# Mutations in a minibinder against a TnsA endonuclease N-terminal domain

The target was a TnsA endonuclease N-terminal domain-containing protein from Gammaproteobacteria, possibly represented here by a single domain. The site comprised a largely helical surface and a neighbouring strand, with hydrophobic side chains bordered by charged ones.

Target sequence: MPDSNKPVHPADLKKLKTRGKGVGKDYEPFIYIHELSSLGESCRSNSATVGRVHHLLSRLELAAFLSFDYSSNTIDIREQFPIPIEDTLDICRQLGIKHPQVSGKLKVVTTDFLFDFKKQKQLALTVKYVDELADPRVIDKLQIEKAYWDNKGADWRIFTERQIEPALKENLQWLHPALVNDSGERSN

Starting 67-residue minibinder: MKYKYLLFIQNLPVLPDVENIKFTEEEKKEFDKLYKKLEEVSNQGSEPFAKELMKALKFLDEVEKKQ

Co-folded model of the target and the binder:
Amino acid sequence: MPDSNKPVHPADLKKLKTRGKGVGKDYEPFIYIHELSSLGESCRSNSATVGRVHHLLSRLELAAFLSFDYSSNTIDIREQFPIPIEDTLDICRQLGIKHPQVSGKLKVVTTDFLFDFKKQKQLALTVKYVDELADPRVIDKLQIEKAYWDNKGADWRIFTERQIEPALKENLQWLHPALVNDSGERSN
Amino acid sequence: MKYKYLLFIQNLPVLPDVENIKFTEEEKKEFDKLYKKLEEVSNQGSEPFAKELMKALKFLDEVEKKQ
Repeated sequence: MPDSNKPVHPADLKKLKTRGKGVGKDYEPFIYIHELSSLGESCRSNSATVGRVHHLLSRLELAAFLSFDYSSNTIDIREQFPIPIEDTLDICRQLGIKHPQVSGKLKVVTTDFLFDFKKQKQLALTVKYVDELADPRVIDKLQIEKAYWDNKGADWRIFTERQIEPALKENLQWLHPALVNDSGERSN
Repeated sequence: MKYKYLLFIQNLPVLPDVENIKFTEEEKKEFDKLYKKLEEVSNQGSEPFAKELMKALKFLDEVEKKQ
């Protein structure tokens, strides 16, 4: 069955009605950390830039977030940004890539961050550990995101652990328990 | 489609400082080989591209550890 004939996963279809919309304080990310079943490195972080709680799915996403949140040039940060399914289907068809799916049901492709700035064009940022780039399915997803953001006229870049500023890297190690404790105050 | 995977190399400046890496003559020659291999496989699908990308990234990591 061609990917264009496959249904969207019911959970994602529901989210598409309300998530990925709005800006600033009104923005709702496509993925909330409390919807993840894993005990992992996900966390919540308040932003200096926007003044809302952001949902970050890894410590590397936290590092990327902090790298831009402290800059006065950054004016908005939208995490877990959903790309319209019709666009990703079209891109996958053009590129000859199997669209992301679970059990034959299409999954929405998200970009980890969309940054707006005072003085430069929009930046879409995909966060990956270097070791993840060994996975061909990761490479395929990155190509989908690149094609989309190129078409939108935004800059698209990959952020890995190699991009963390040394001073921030040290501060993350020092602050890590405090940030996790704030985000993990629920023992439930 | 003629640049299907080639732009990953250009987006690899998120791998900081290829321009700031001080290669020896042997290291520069080896990196040039790895880069050309990435270009060769850039239209052959994600699996061969990911394999050669990991070789290039590991090489850069080794060079940077010496600096």

All structures and binding effects were computed, and none was measured. Each variant was built on and compared with the reference, the best design up to that point.

## F to L at position 8, V to Y at 14, S to Y at 46

In the starting binder, F8 lay against target I139, L142, Q143 and W156, and V14 against target I158. Binder S46 touched target I139 and hydrogen-bonded to D140 and the P136 backbone.

The predicted effect of these mutations on binding was strongly negative, and they were discarded. No reliable complex emerged. Tyrosine may have been too bulky for the close-fitting site at position 46, although no mutation was isolated.

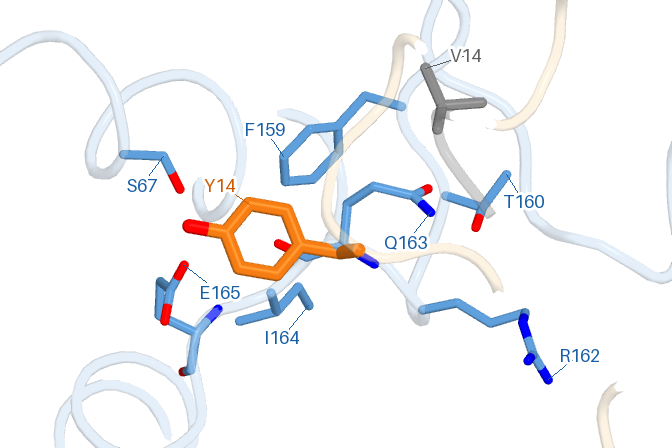
V to Y at position 14, overlaid on the earlier pose near target F159, T160 and R162, with the old side chain gray, the new one orange and target residues blue. Throughout, dashed lines are the polar contacts of just the one model drawn; the description keeps to bonds found in a majority of the models.

## N to A at position 11, A to S at 50

Binder N11 rested on target W156, and binder A50 on target A134.

With these mutations, the binder was predicted to grip about as well as before, so the reference stayed. A11 only grazed target K146, W156 and I158, while S50 added a hydrogen bond to the A134 backbone. A small gain may have offset a small loss.

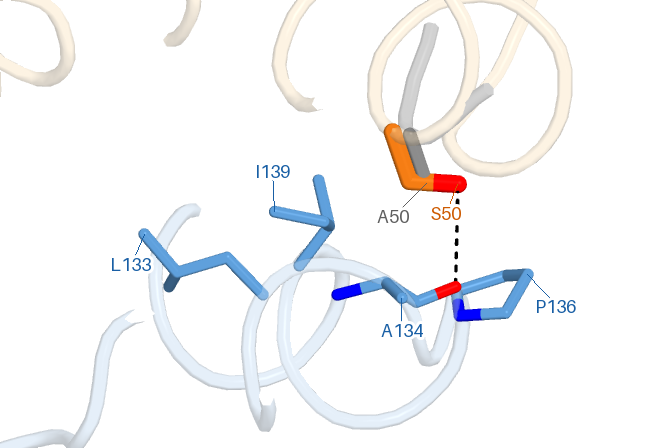
A to S at position 50, beside target L133, A134 and P136.

## L to F at position 15, E to D at 47, L to V at 60, E to A at 64

Binder L15 had no stable target contact, and E47 lay against target P136. Binder L60 brushed target R162, with which E64 formed a salt bridge.

The model expected binding to fall sharply, and the variant was dropped. It could not be placed confidently on the target. Alanine cannot form the salt bridge, but any of the mutations could have contributed.

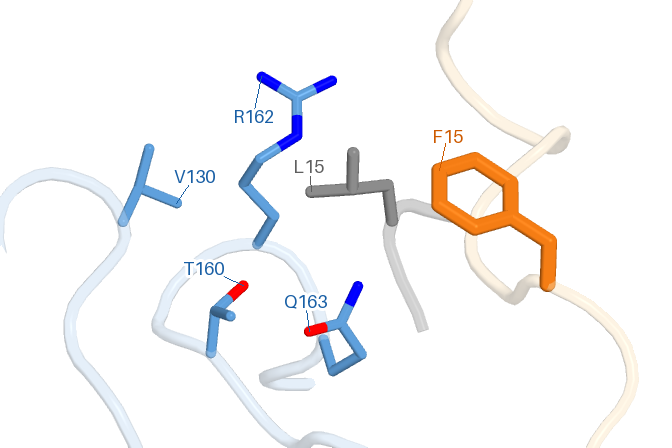
L to F at position 15, overlaid on the earlier pose near target V130, T160 and R162.

## D to R at position 17, E to K at 47, A to S at 50

Binder D17 made no lasting contact, whereas E47 touched target P136 and A50 touched target A134.

The net prediction was essentially unaffected binding, and the reference stood. K47 still lay on P136, S50 bonded to the A134 backbone, and R17 approached the like-charged target R162. Binder F8 lost target L142, and E64 lost its salt bridge, suggesting that neither contact was indispensable.

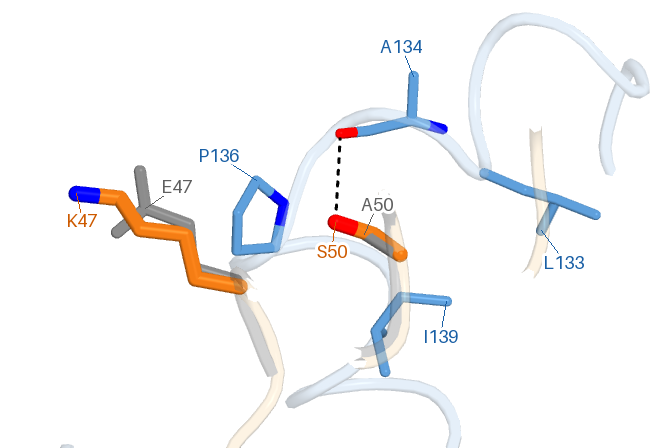
A to S at position 50 and E to K at 47, near target A134 and P136.

## Y to L at position 3, F to L at 8, N to A at 11, A to S at 50

Binder Y3, in a loop, had no stable contact. F8 occupied the target patch of I139, L142, Q143 and W156, while N11 touched target W156 and A50 touched target A134.

The computed effect on binding was positive, and this variant became the reference. S50 again bonded to the A134 backbone, but L3, L8 and A11 held no persistent contacts, so the interface did not explain the gain. Because the mutations at 11 and 50 had been neutral together, those at 3 or 8 probably contributed.

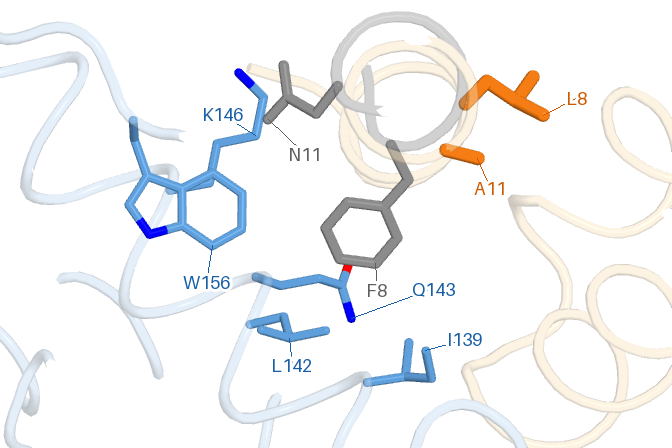
F to L at position 8 and N to A at 11, near target I139, L142 and W156.

## L to Y at position 3, M to Q at 54

Binder L3 had no regular partner, while M54, in helix 4, lay on target L133 and A134.

This binder was predicted to grip far worse and was rejected. No dependable pose was found. A polar amide plausibly suited that hydrophobic surface less well than methionine, particularly as the starting design had docked with Y3.

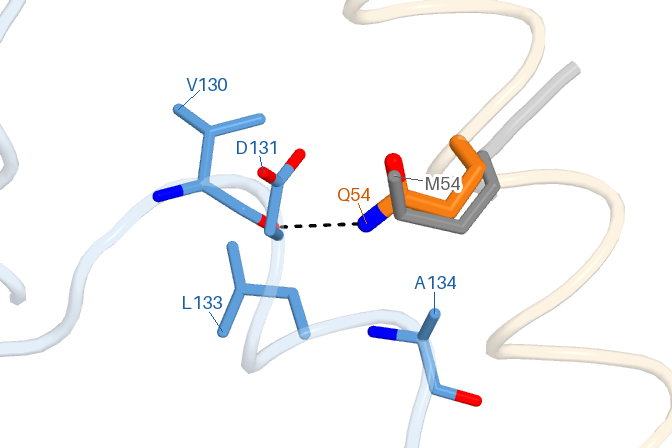
M to Q at position 54, near target V130, L133 and A134.

## L to Y at position 3, Q to E at 10, D to S at 17, E to K at 47

Binder L3 and D17 lacked stable contacts, Q10 grazed target K146, and E47 rested on target P136.

The model expected binding to hold, and the reference was retained. Y3 and E10 made no lasting contact, S17 hydrogen-bonded to target R162, and K47 stayed on P136. Restoring Y3 was thus tolerated here, pointing to Q54 as the likelier cause of the preceding loss.

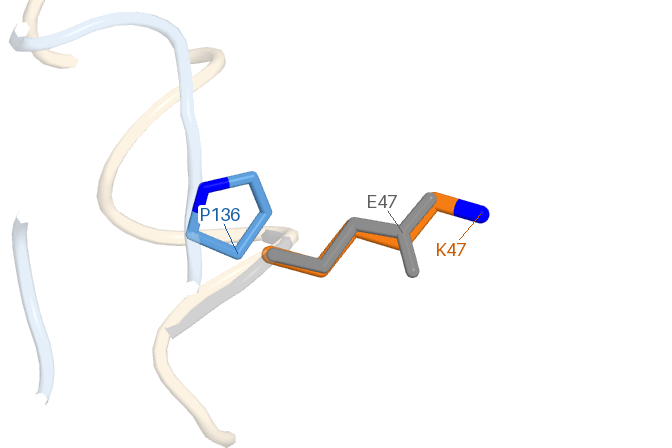
E to K at position 47, beside target P136.

## L to D at position 6, F to V at 49, E to Y at 64

Binder L6 had no stable contact, F49 brushed target I139, and E64 formed a salt bridge with target R162.

The overall prediction was poorer binding, so the mutations were not kept. D6 skimmed target K146, V49 skimmed I139, and Y64 had no consistent partner. Losing the charge pair may have mattered, but an earlier variant had tolerated that, so the smaller hydrophobic residue at 49 or the new charge at 6 could also have been responsible.

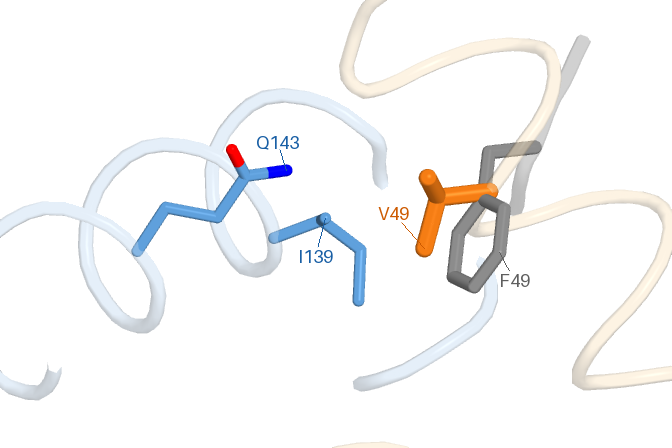
F to V at position 49, near target I139 and Q143.

## L to D at position 7, L to F at 57

Binder L7 had no persistent contact in this reference, and L57 touched target V130.

The modelled effect on binding was positive, giving a new reference. F57 spread across target V130, L133 and R162, D7 lightly touched target K146, and binder L3 gained target L95. The larger ring probably covered more hydrophobic surface, although the acid near K146 may also have helped.

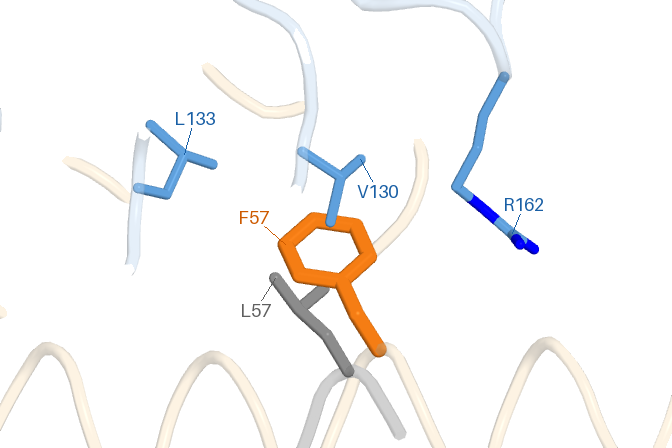
L to F at position 57, among target V130, L133 and R162.

## I to L at position 9, L to K at 15, D to R at 17

Binder I9, L15 and D17 all lacked stable target contacts.

With these mutations, the binder was predicted to grip better, and it replaced the reference. L9 and K15 did not engage the target, and R17 sat near the like-charged target R162, so direct contacts offered no explanation. Binder L8 traded target K146 for I139, P13 and P16 reached target W174, and F57 left R162, suggesting that the binder had settled differently.

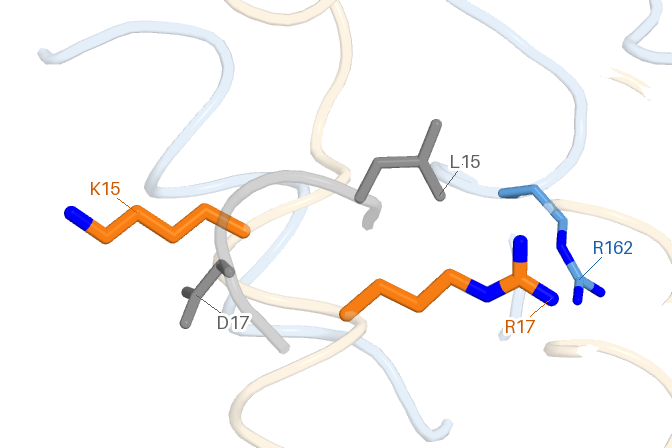
D to R at position 17 and L to K at 15, near target R162, with the old binder overlaid on the new pose.

## A to I at position 11, L to F at 12

Binder A11 by now lay against target W156, R157 and I158, sharing a backbone-to-backbone hydrogen bond with I158. Binder L12 touched target L133 and I158.

The model expected binding to fall steeply, and both mutations were discarded. I11 touched target K146 and W156 without the backbone bond, and F12 only brushed I158. Binder M1 lost target L95, and P13 and P16 lost W174. The added bulk probably held the binder away from the target strand.

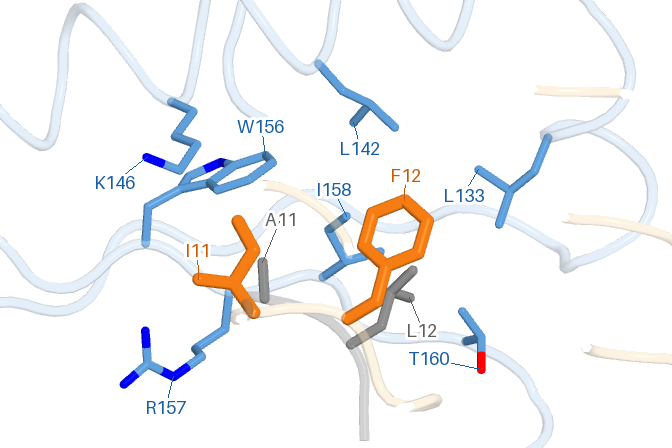
A to I at position 11 and L to F at 12, near target L133, W156 and I158.

## E to L at position 47, E to Y at 64

Binder E47 lay on target P136, while E64 only grazed target R162 in this reference.

The predicted result was much poorer binding, and the reference stayed. No credible pose was obtained, and the modest original contacts did not explain so large a loss. Both variants carrying Y64 had fared worse, though neither isolated it.

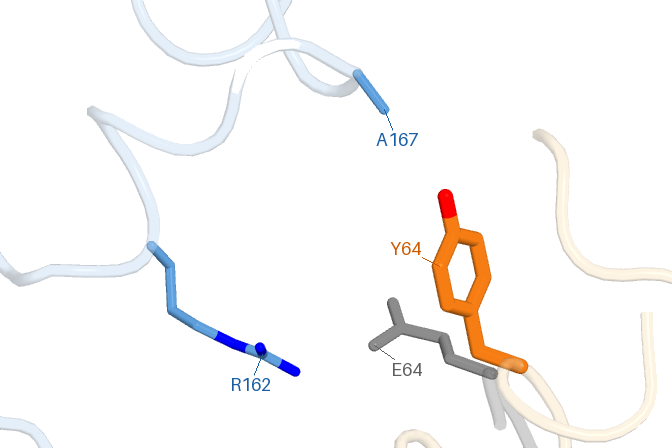
E to Y at position 64, overlaid on the earlier pose near target R162 and A167.

## L to A at position 8, R to D at 17

Binder L8 now filled the target patch of I139, L142, Q143 and W156, and R17 remained near target R162.

The predicted effect on binding was strongly negative, and the variant was rejected. A8 touched only target K146, and binder M1, K4 and P13 lost contacts. D17 formed a salt bridge with R162, and binder F49, F57 and L60 gained packing, but these apparently could not compensate for vacating the hydrophobic patch.

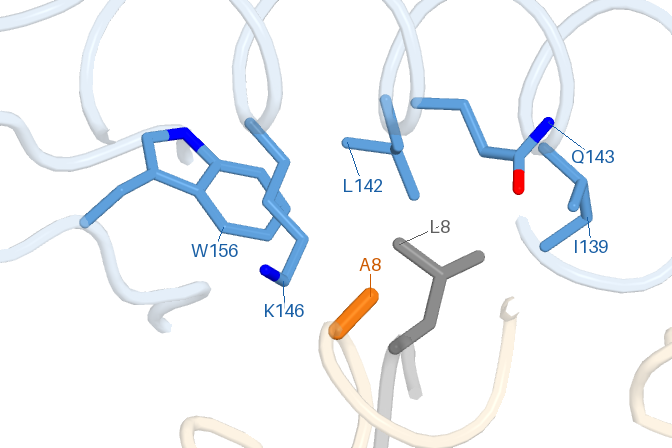
L to A at position 8, near target I139, L142, K146 and W156.

## L to F at position 8, D to E at 61

Binder L8 occupied that same patch, and D61 formed a salt bridge with target R162.

This binder was modelled as gripping far worse and was set aside. F8 touched target I139, Q143, K146, W156 and I158 but not L142, while E61 barely reached R162. Binder M1, L3 and A11 lost target L95, Q143 and R157, respectively. The ring may have displaced the binder, or the longer acid may have spoiled the salt bridge geometry.

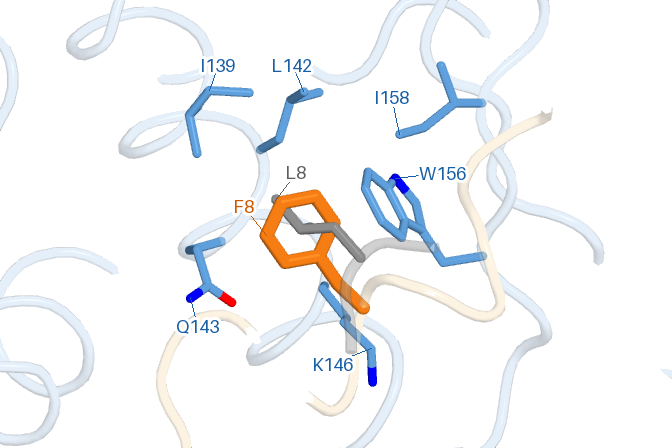
L to F at position 8, near target I139, Q143, W156 and I158.

## E to K at position 47, P to K at 48

Binder E47 rested on target P136, and P48, in helix 4, had no stable contact.

The model expected binding to rise, and this variant became the reference. K47 kept P136, K48 did not engage the target, and binder L8 added target K146. Since K47 had appeared in two neutral variants, replacing proline may have helped by steadying the helix, though this was not tested alone.

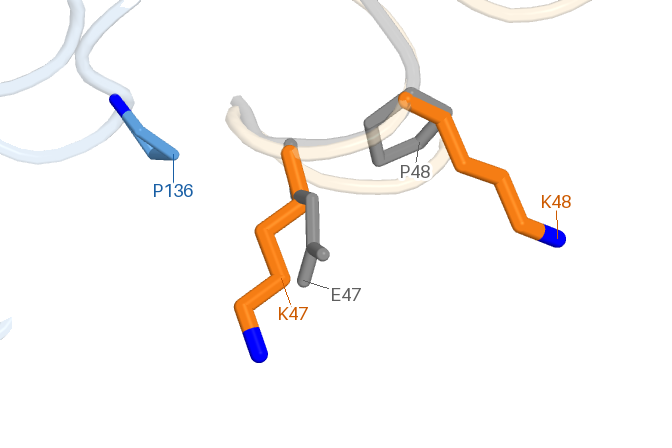
E to K at position 47 and P to K at 48, near target P136.

## N to K at position 20, A to I at 56

Neither binder N20 nor A56 had a lasting target contact.

The net prediction was poorer binding, and the mutations were dropped. Neither new residue engaged the target, but binder L8 lost target I139. The cause was unclear, although altered packing within the binder was possible.

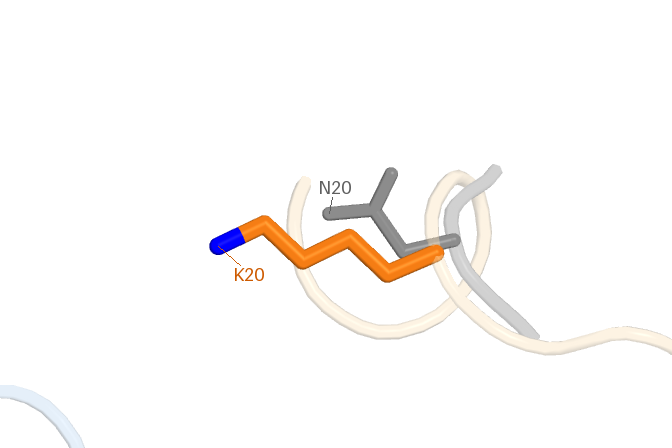
N to K at position 20, with no target residue close enough to be drawn.

## Final design and what the predictions favored

The best design was the variant that introduced K47 and K48, and it also carried L3, D7, L8, L9, A11, K15, R17, S50 and F57. It had a confidently modelled interface and was predicted to bind far better than the starting design.

Final sequence: MKLKYLDLLQALPVKPRVENIKFTEEEKKEFDKLYKKLEEVSNQGSKKFSKELMKAFKFLDEVEKKQ

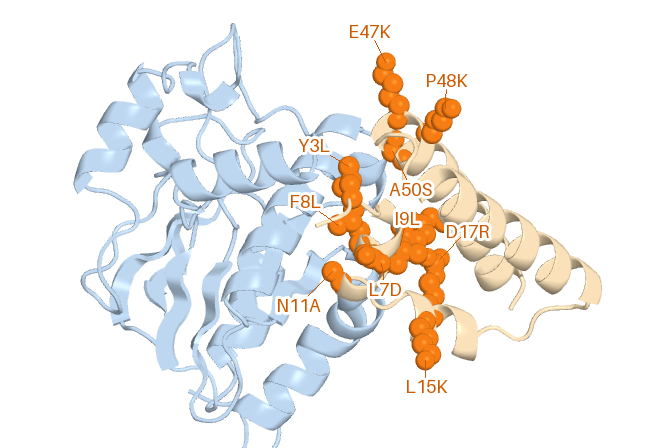
The final complex, with the target pale blue, the binder pale orange and side chains that differ from the start shown as orange spheres.

The predictions favored a medium-sized hydrophobic residue at binder position 8, with leucine covering target I139, L142 and W156. Alanine at 11, followed by leucine at 12, suited a close backbone approach to target I158. Nearby, binder M1 and L3 covered target L95, and Y5 hydrogen-bonded to target D140.

Along helix 4, the favored pattern was small serines at 46 and 50, bonding to the target backbone at P136 and A134, then hydrophobic L53, M54 and F57 over target V130, L133 and A134. Acidic D61 and E64 paired with target R162, although an additional salt bridge from position 17 did not ensure a predicted gain.

Because mutations came in groups, individual preferences remained inferences. The predictions argued against bulk at 11, 12 and 46, alanine at 8, a polar residue at 54, and replacing the acids at 61 and 64.